Our target is a protein from Pseudomonadota that carries a LysR-type helix-turn-helix domain, and the sequence here may be only part of the full protein. The site we are looking at combines a helical surface, rich in glutamates, with neighbouring strands and loops.

Here is the target: MASIRIAARVISKGERAFGPGKADLLEHIVAEGSISKAAKAMDMSYSRAWQLVEAMNAAFRKPLVEASTGGRKGGGAVLTRAGEEVLEMFRKMEKRLNEDADAYLAEFEKRLR

And here is our starting nanobody: QVQLVESGGGLVQAGGSLRLSCGASGTGFHIIKMGWYRQASGKQRELVASITKYGIIKYADSVKGRFTISRDNAKNTVYLQMNSLKPEDTAVYYCKAELFIGPPLLEYWGQGTQVTVSS

Backbone model:
Amino acid sequence: MASIRIAARVISKGERAFGPGKADLLEHIVAEGSISKAAKAMDMSYSRAWQLVEAMNAAFRKPLVEASTGGRKGGGAVLTRAGEEVLEMFRKMEKRLNEDADAYLAEFEKRLR
Amino acid sequence: QVQLVESGGGLVQAGGSLRLSCGASGTGFHIIKMGWYRQASGKQRELVASITKYGIIKYADSVKGRFTISRDNAKNTVYLQMNSLKPEDTAVYYCKAELFIGPPLLEYWGQGTQVTVSS
């Protein structure tokens, strides 16, 4: 079954400031309450998840994720106000782009094997 | 202020079903995650199921396949469909809502509803 999927990336100063993988990570941080558990849920290494969080927090005027150091109960992580706003805006943009792309699905289906 | 109102608890025989609901009332709030926790007598409160505004769902291993969490965004209501109930599911079930105002997250709890599963 055919479908069209657009992957959008926000580029700033030649760097990928935000994109689908970072958006997915933010959503899993909300679900899990920690970067470690979010990484596990995504089959992503802990080191990679932290790199993505650090990259996001550096790319935006305000940090997107606030993490606490571990203790007896372990560390935690939450989205900041900025993090929620960036994620919501990005998902709204993706939805609109994919809806517009769906107008072309019938033309591709005519030509796909 | 957010108030959580739970309903649907009660006494049921093993193998039976119950549906819990939890409505969040109030204005000017933004709920990012809702969930159900339970506490059996003499035990610690444990997560049963949670659902985020993004649709990511978690279940405790002990309830997977038997319980289903769902959310009605229009009503700010979360439901827990509990099937194939076992005596071990007997507990007070609490609704929890996490609201985003900024770090730290604000947490609100319902008063709890008793679920008793008889043999």

Residues are numbered sequentially along each chain, with no antibody numbering scheme. Every structure and binding effect you will meet is computed, and none is measured.

At the start, the nanobody's CDR2 does much of the work: T52, Y54 and I56 lie against the target helix bearing E27, V30 and A31, while K58 forms a salt bridge with target E32. From CDR1, K33 hydrogen-bonds to the backbone of target V30 and A31, and from CDR3, P103 rests on target E66. Each mutation is made in the best nanobody so far, which we call the template.

## Mutant 1: T52K

All told, the T52K mutant is predicted to bind the target more weakly. The template's threonine nestles against target V30 and A31, and with lysine there is no reliable placement of the nanobody. A long, charged side chain is probably a poor match for this close, nonpolar contact.

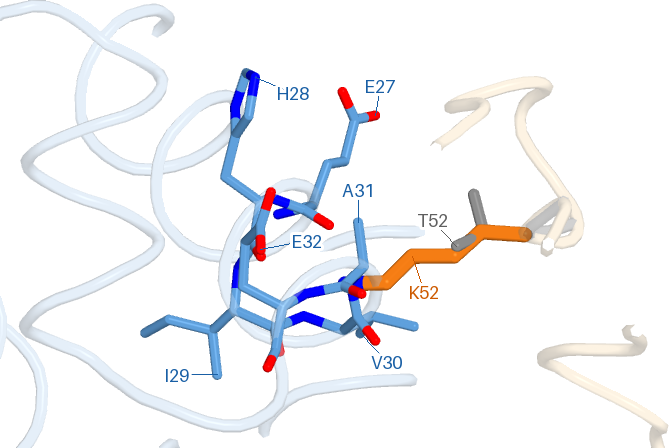
T52K laid onto the template's pose near target V30 and A31, with the old side chain gray, the new one orange and target residues blue. In every panel, a dashed line is a polar contact in that particular model; some don't hold up in repeat predictions, and the text doesn't count them.

## Mutant 2: F100Q

F100Q is a predicted gain for binding. In CDR3, the phenylalanine only grazes target L79 and E84. Glutamine hydrogen-bonds to the backbone of L79 and lies against E84, and the nanobody shifts its position. An amide can satisfy an exposed strand backbone as a phenyl ring cannot, which plausibly explains the gain. This mutant becomes the template.

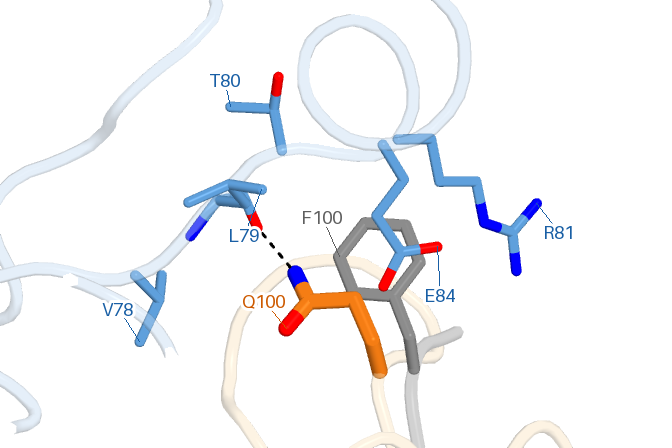
F100Q with target V78, L79 and E84.

## Mutant 3: E107D

For E107D, the computed effect on binding is strongly unfavorable. The CDR3 glutamate rests against target K73, whereas the aspartate mutant has no dependable pose. The charge is the same, so the shorter reach may matter, though one contact hardly explains so large a loss.

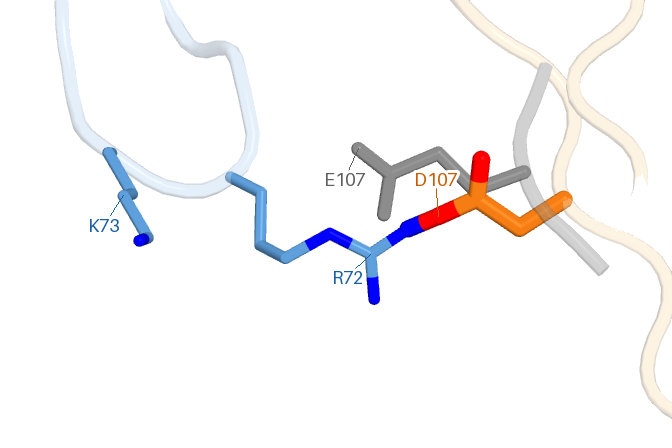
E107D with target R72 and K73.

## Mutant 4: Y54R

We try Y54R, and modelled binding drops sharply. The tyrosine lies across target E27, V30 and L87; with arginine, the complex cannot be placed with confidence. A positive charge looks attractive beside glutamates, but it apparently cannot replace a ring against valine and leucine.

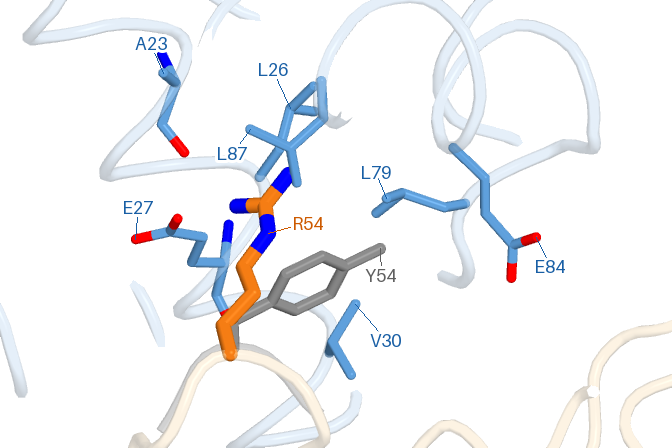
Y54R laid onto the template's pose, among target E27, V30 and L87.

## Mutant 5: P104A

All told, the P104A mutant is expected to bind much more weakly. This CDR3 proline has no lasting contact with the target, yet alanine leaves the pose uncertain. The contacts offer no explanation. Perhaps the loop loses proline's rigidity and gets nothing in return.

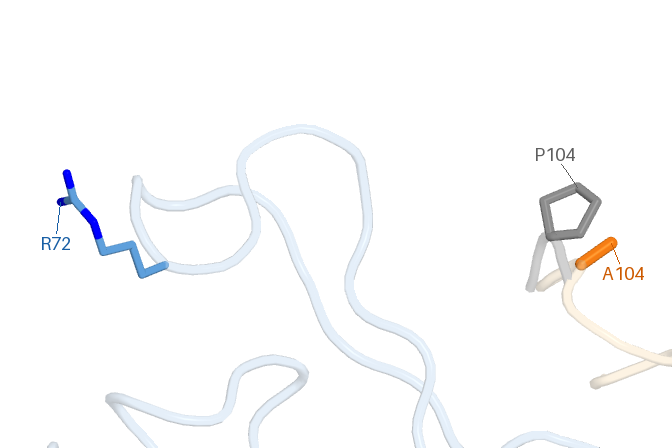
P104A with target R72.

## Mutant 6: T52K

T52K, now made alongside Q100, is a large predicted loss for binding. Once more, threonine's fit against target V30 and A31 gives way to an unreliable pose. The change in CDR3 does not appear to make room for lysine here.

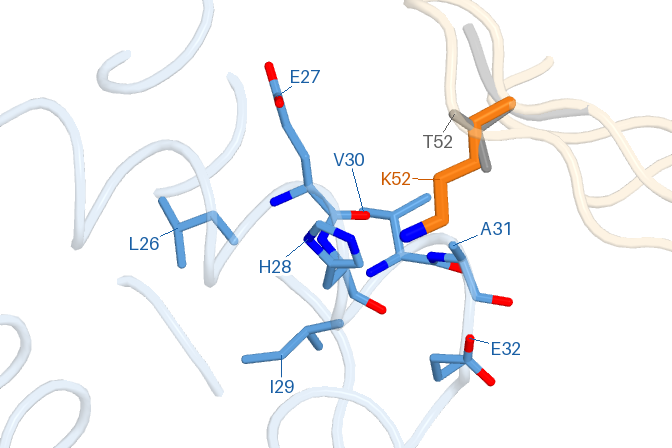
T52K laid onto the template's pose, near target V30 and A31.

## Mutant 7: Y54D

For Y54D, the prediction is strongly unfavorable, and no trustworthy pose emerges. Aspartate is too short to cover target V30 and L87 as the ring does, and it would bring negative charge close to target E27. Since both charges fare badly, the missing ring is the likelier common cause.

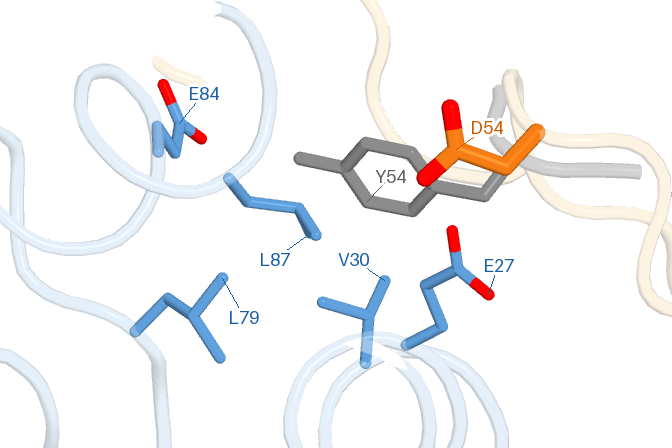
Y54D laid onto the template's pose, among target E27, V30 and L87.

## Mutant 8: I32F

We try I32F, and computed binding falls steeply. This CDR1 isoleucine sits against target V30, and the phenylalanine mutant has no settled pose. Both residues are hydrophobic, so I suspect shape: a broad ring may not fit where a compact, branched chain does.

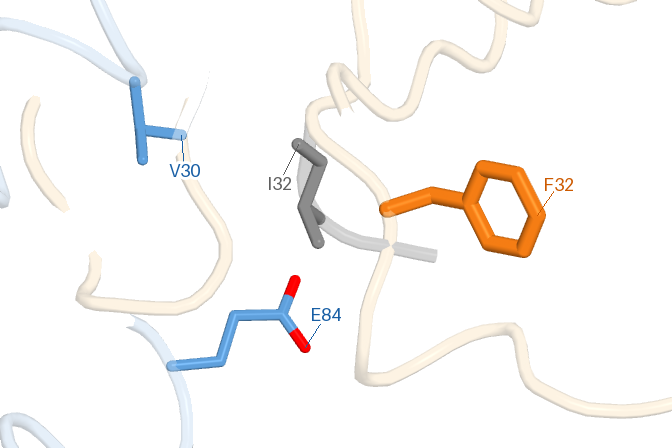
I32F laid onto the template's pose, with target V30 and E84.

## Mutant 9: Y54N

All told, the Y54N mutant is predicted to bind far more weakly, with its placement in doubt. Asparagine is neutral, so charge cannot be the whole story at this position. Like arginine and aspartate, it lacks the aromatic face that tyrosine presents to target E27, V30 and L87.

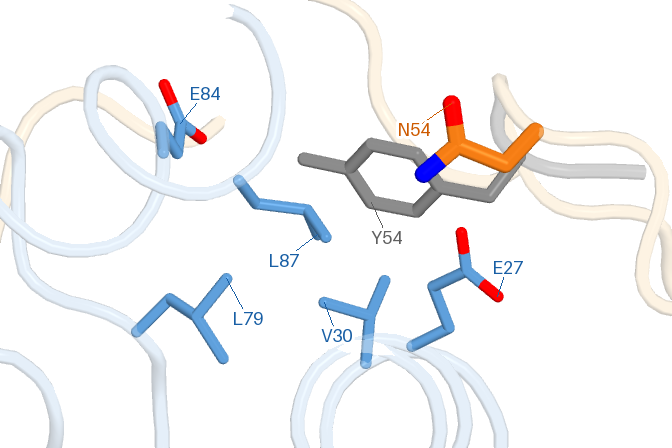
Y54N laid onto the template's pose, among target E27, V30 and L87.

## Mutant 10: K58R

K58R is a modelled loss for binding. The lysine lies along target E32 and forms a salt bridge with it. Arginine keeps the charge but yields no convincing pose, which suggests that the size and geometry of the charged group count too.

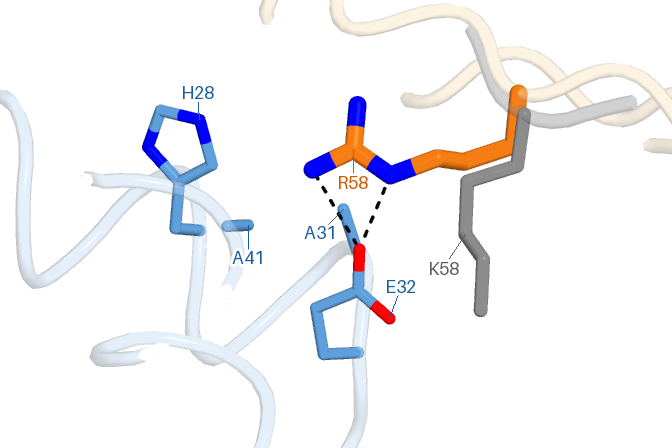
K58R with target A31 and E32.

## Mutant 11: I32W

For I32W, the computed effect is strongly unfavorable. Tryptophan replaces the isoleucine touching target V30, and the pose again becomes uncertain. Taken with phenylalanine, this points to little room for aromatic bulk here.

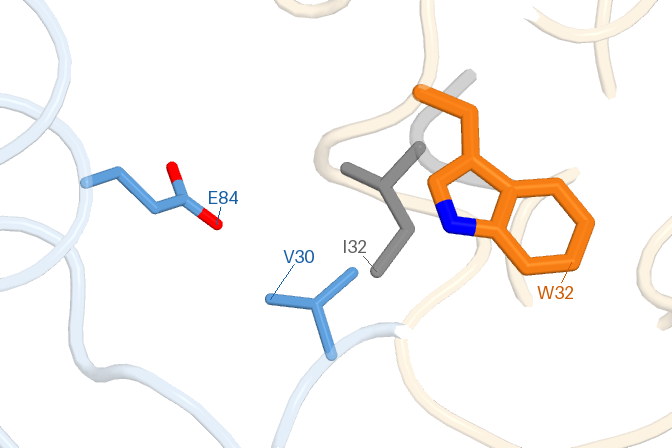
I32W with target V30 and E84.

## Mutant 12: K58N

We try K58N, and predicted binding drops a long way, with no reliable pose. Asparagine has neither the charge nor the reach for lysine's salt bridge to target E32. That may be why this loss is larger than with arginine.

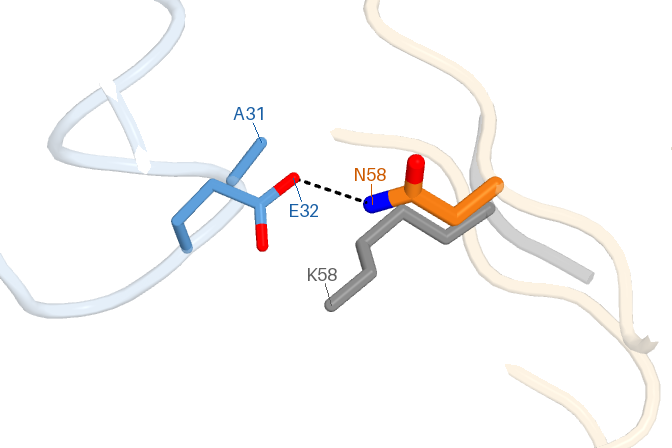
K58N with target A31 and E32.

## Mutant 13: P104T

All told, the P104T mutant is predicted to bind much more strongly. Where proline makes no steady contact, threonine hydrogen-bonds to T69 in a target loop. Elsewhere, the nanobody's P103 forms a backbone-to-backbone hydrogen bond with T69, Q100 settles against target V78, and Y54 gains a hydrogen bond to target E88.

There is a price: the nanobody's K33 loses its bond to the backbone of target V30, and K58 no longer lies along target E32, although that salt bridge survives. Remember that alanine here is a predicted loss, so removing proline is not enough. A polar side chain may help CDR3 settle against the target loop. We carry T104 forward in the template.

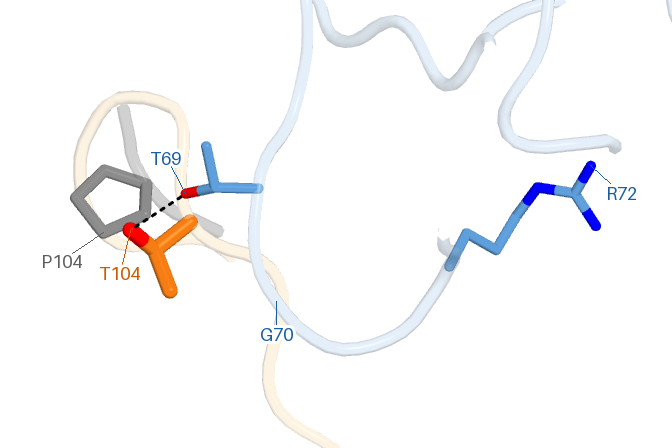
P104T with target T69, G70 and R72.

## Mutant 14: T104Q

T104Q is roughly binding-neutral in the prediction. Glutamine gives up the hydrogen bond and only brushes target T69, while the nanobody's P103 now rests against that residue. So threonine's own bond seems dispensable, perhaps because the neighbouring contact compensates. The template keeps T104.

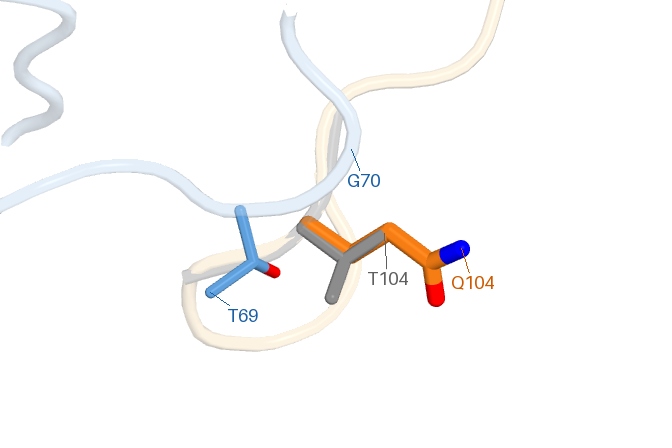
T104Q with target T69 and G70.

## Mutant 15: E98R

For E98R, the computed effect on binding is favorable. This CDR3 glutamate has no stable contact, whereas arginine lightly touches target V30, A31 and G33. Over in CDR1, H30 gains a hydrogen bond to target E84. Arginine's own contacts seem too light to explain the gain, but swapping negative charge for positive may suit this acidic surface. R98 joins the template.

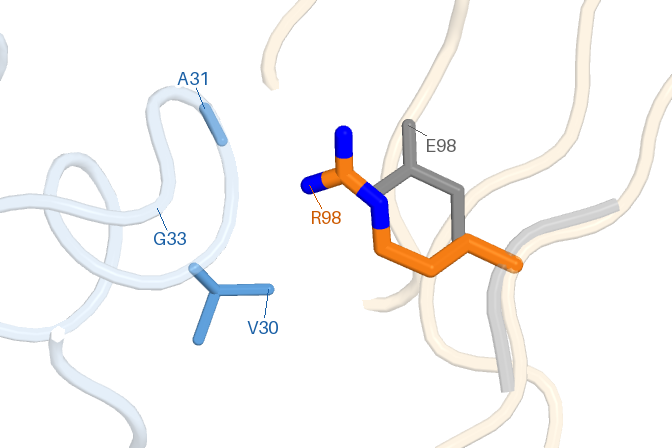
E98R with target V30, A31 and G33.

## Mutant 16: K58Y

We try K58Y, and modelled binding falls sharply, leaving the pose unresolved. Tyrosine cannot reproduce the salt bridge to target E32. Both neutral replacements bring large predicted losses and arginine a more moderate one, so charge and fit probably both matter.

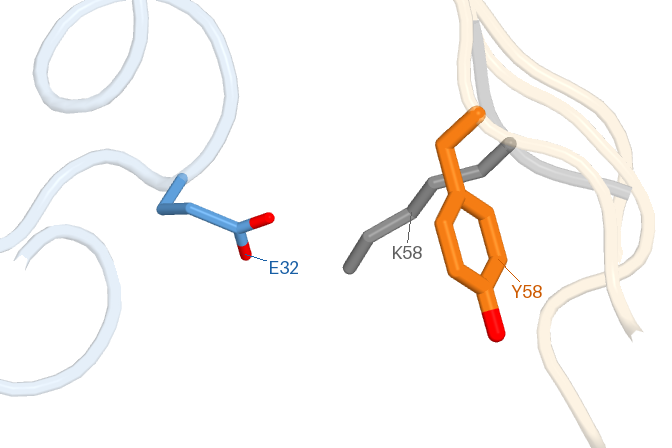
K58Y with target E32.

## Mutant 17: H30K

All told, the H30K mutant is expected to bind more weakly. Histidine's hydrogen bond to target E84 is replaced by a salt bridge and close contact with the same residue. But the lysine also comes near the positively charged target R81, and the nanobody's T52 loses touch with target V30. Those costs may outweigh the new ion pair.

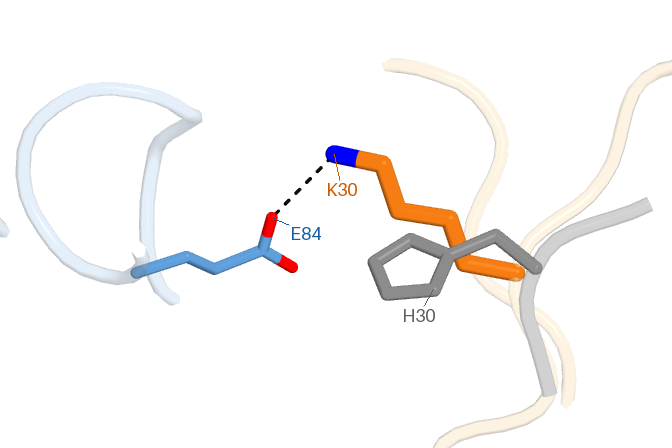
H30K with target E84.

## Mutant 18: G102S

G102S is a predicted loss for binding. The CDR3 glycine skims target E66 and V78, serine skims E66 and L79, and the nanobody's P103 gains contact with E66. These small changes do not explain the result. Possibly the loop needs a backbone shape that comes most easily to glycine.

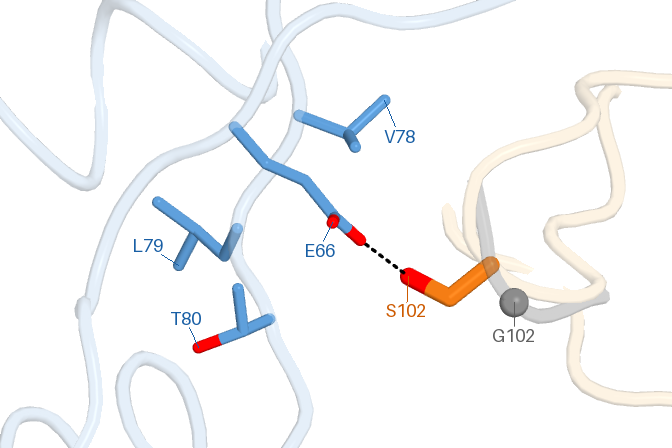
G102S with target E66, V78 and L79.

## Mutant 19: Y54R

For Y54R in the current template, the prediction is strongly unfavorable. Tyrosine now lies against target E27, V30, L87 and E88, and hydrogen-bonds to E88. Arginine again gives no dependable pose, so the gains elsewhere do not seem to make the ring expendable.

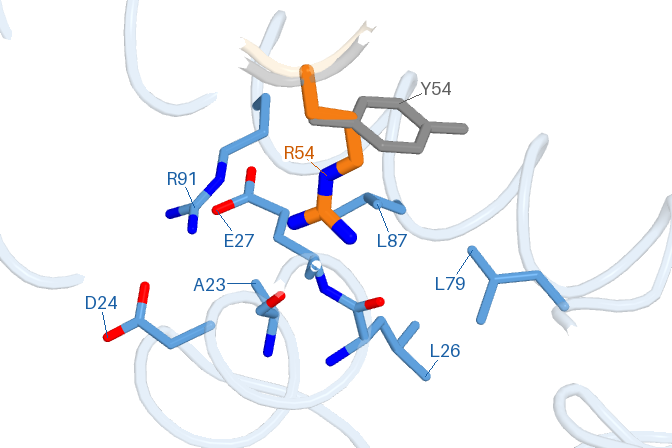
Y54R laid onto the template's pose, near target E27, L87 and R91.

## What this target wants

Our best design carries F100Q, P104T and E98R, all in CDR3. It is predicted to bind far more strongly than the starting nanobody, and its interface is modelled with confidence.

Here is its sequence: QVQLVESGGGLVQAGGSLRLSCGASGTGFHIIKMGWYRQASGKQRELVASITKYGIIKYADSVKGRFTISRDNAKNTVYLQMNSLKPEDTAVYYCKARLQIGPTLLEYWGQGTQVTVSS

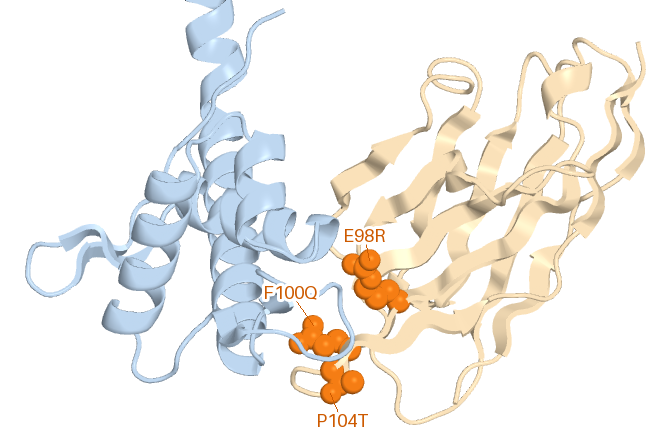
The final complex, with the target pale blue, the nanobody pale orange and the side chains that differ from the start as orange spheres.

Around target V30, A31 and L87, the predictions favor a close fit: compact T52, branched I32 and the ring of Y54, whose hydroxyl can bond to target E88. The nanobody's I56 and K33 also contact this face, though neither is tested here.

At the target's glutamates, they favor lysine at binder position 58 for E32 and histidine at position 30 for E84, while the untested K53 forms salt bridges with E84 and E88. In CDR3, they favor arginine at 98, glutamine at 100 to meet the backbone of target L79, and polar threonine or glutamine at 104. In the final model, the backbones of P103 and L105 both hydrogen-bond to target T69.

The predictions argue against lysine at binder position 52, large rings at 32, giving up Y54 or K58, and alanine at 104. Even the modest changes G102S and E107D are disfavored. And although the site is acidic, positive charge is favored only where its shape and its neighbours appear to suit it.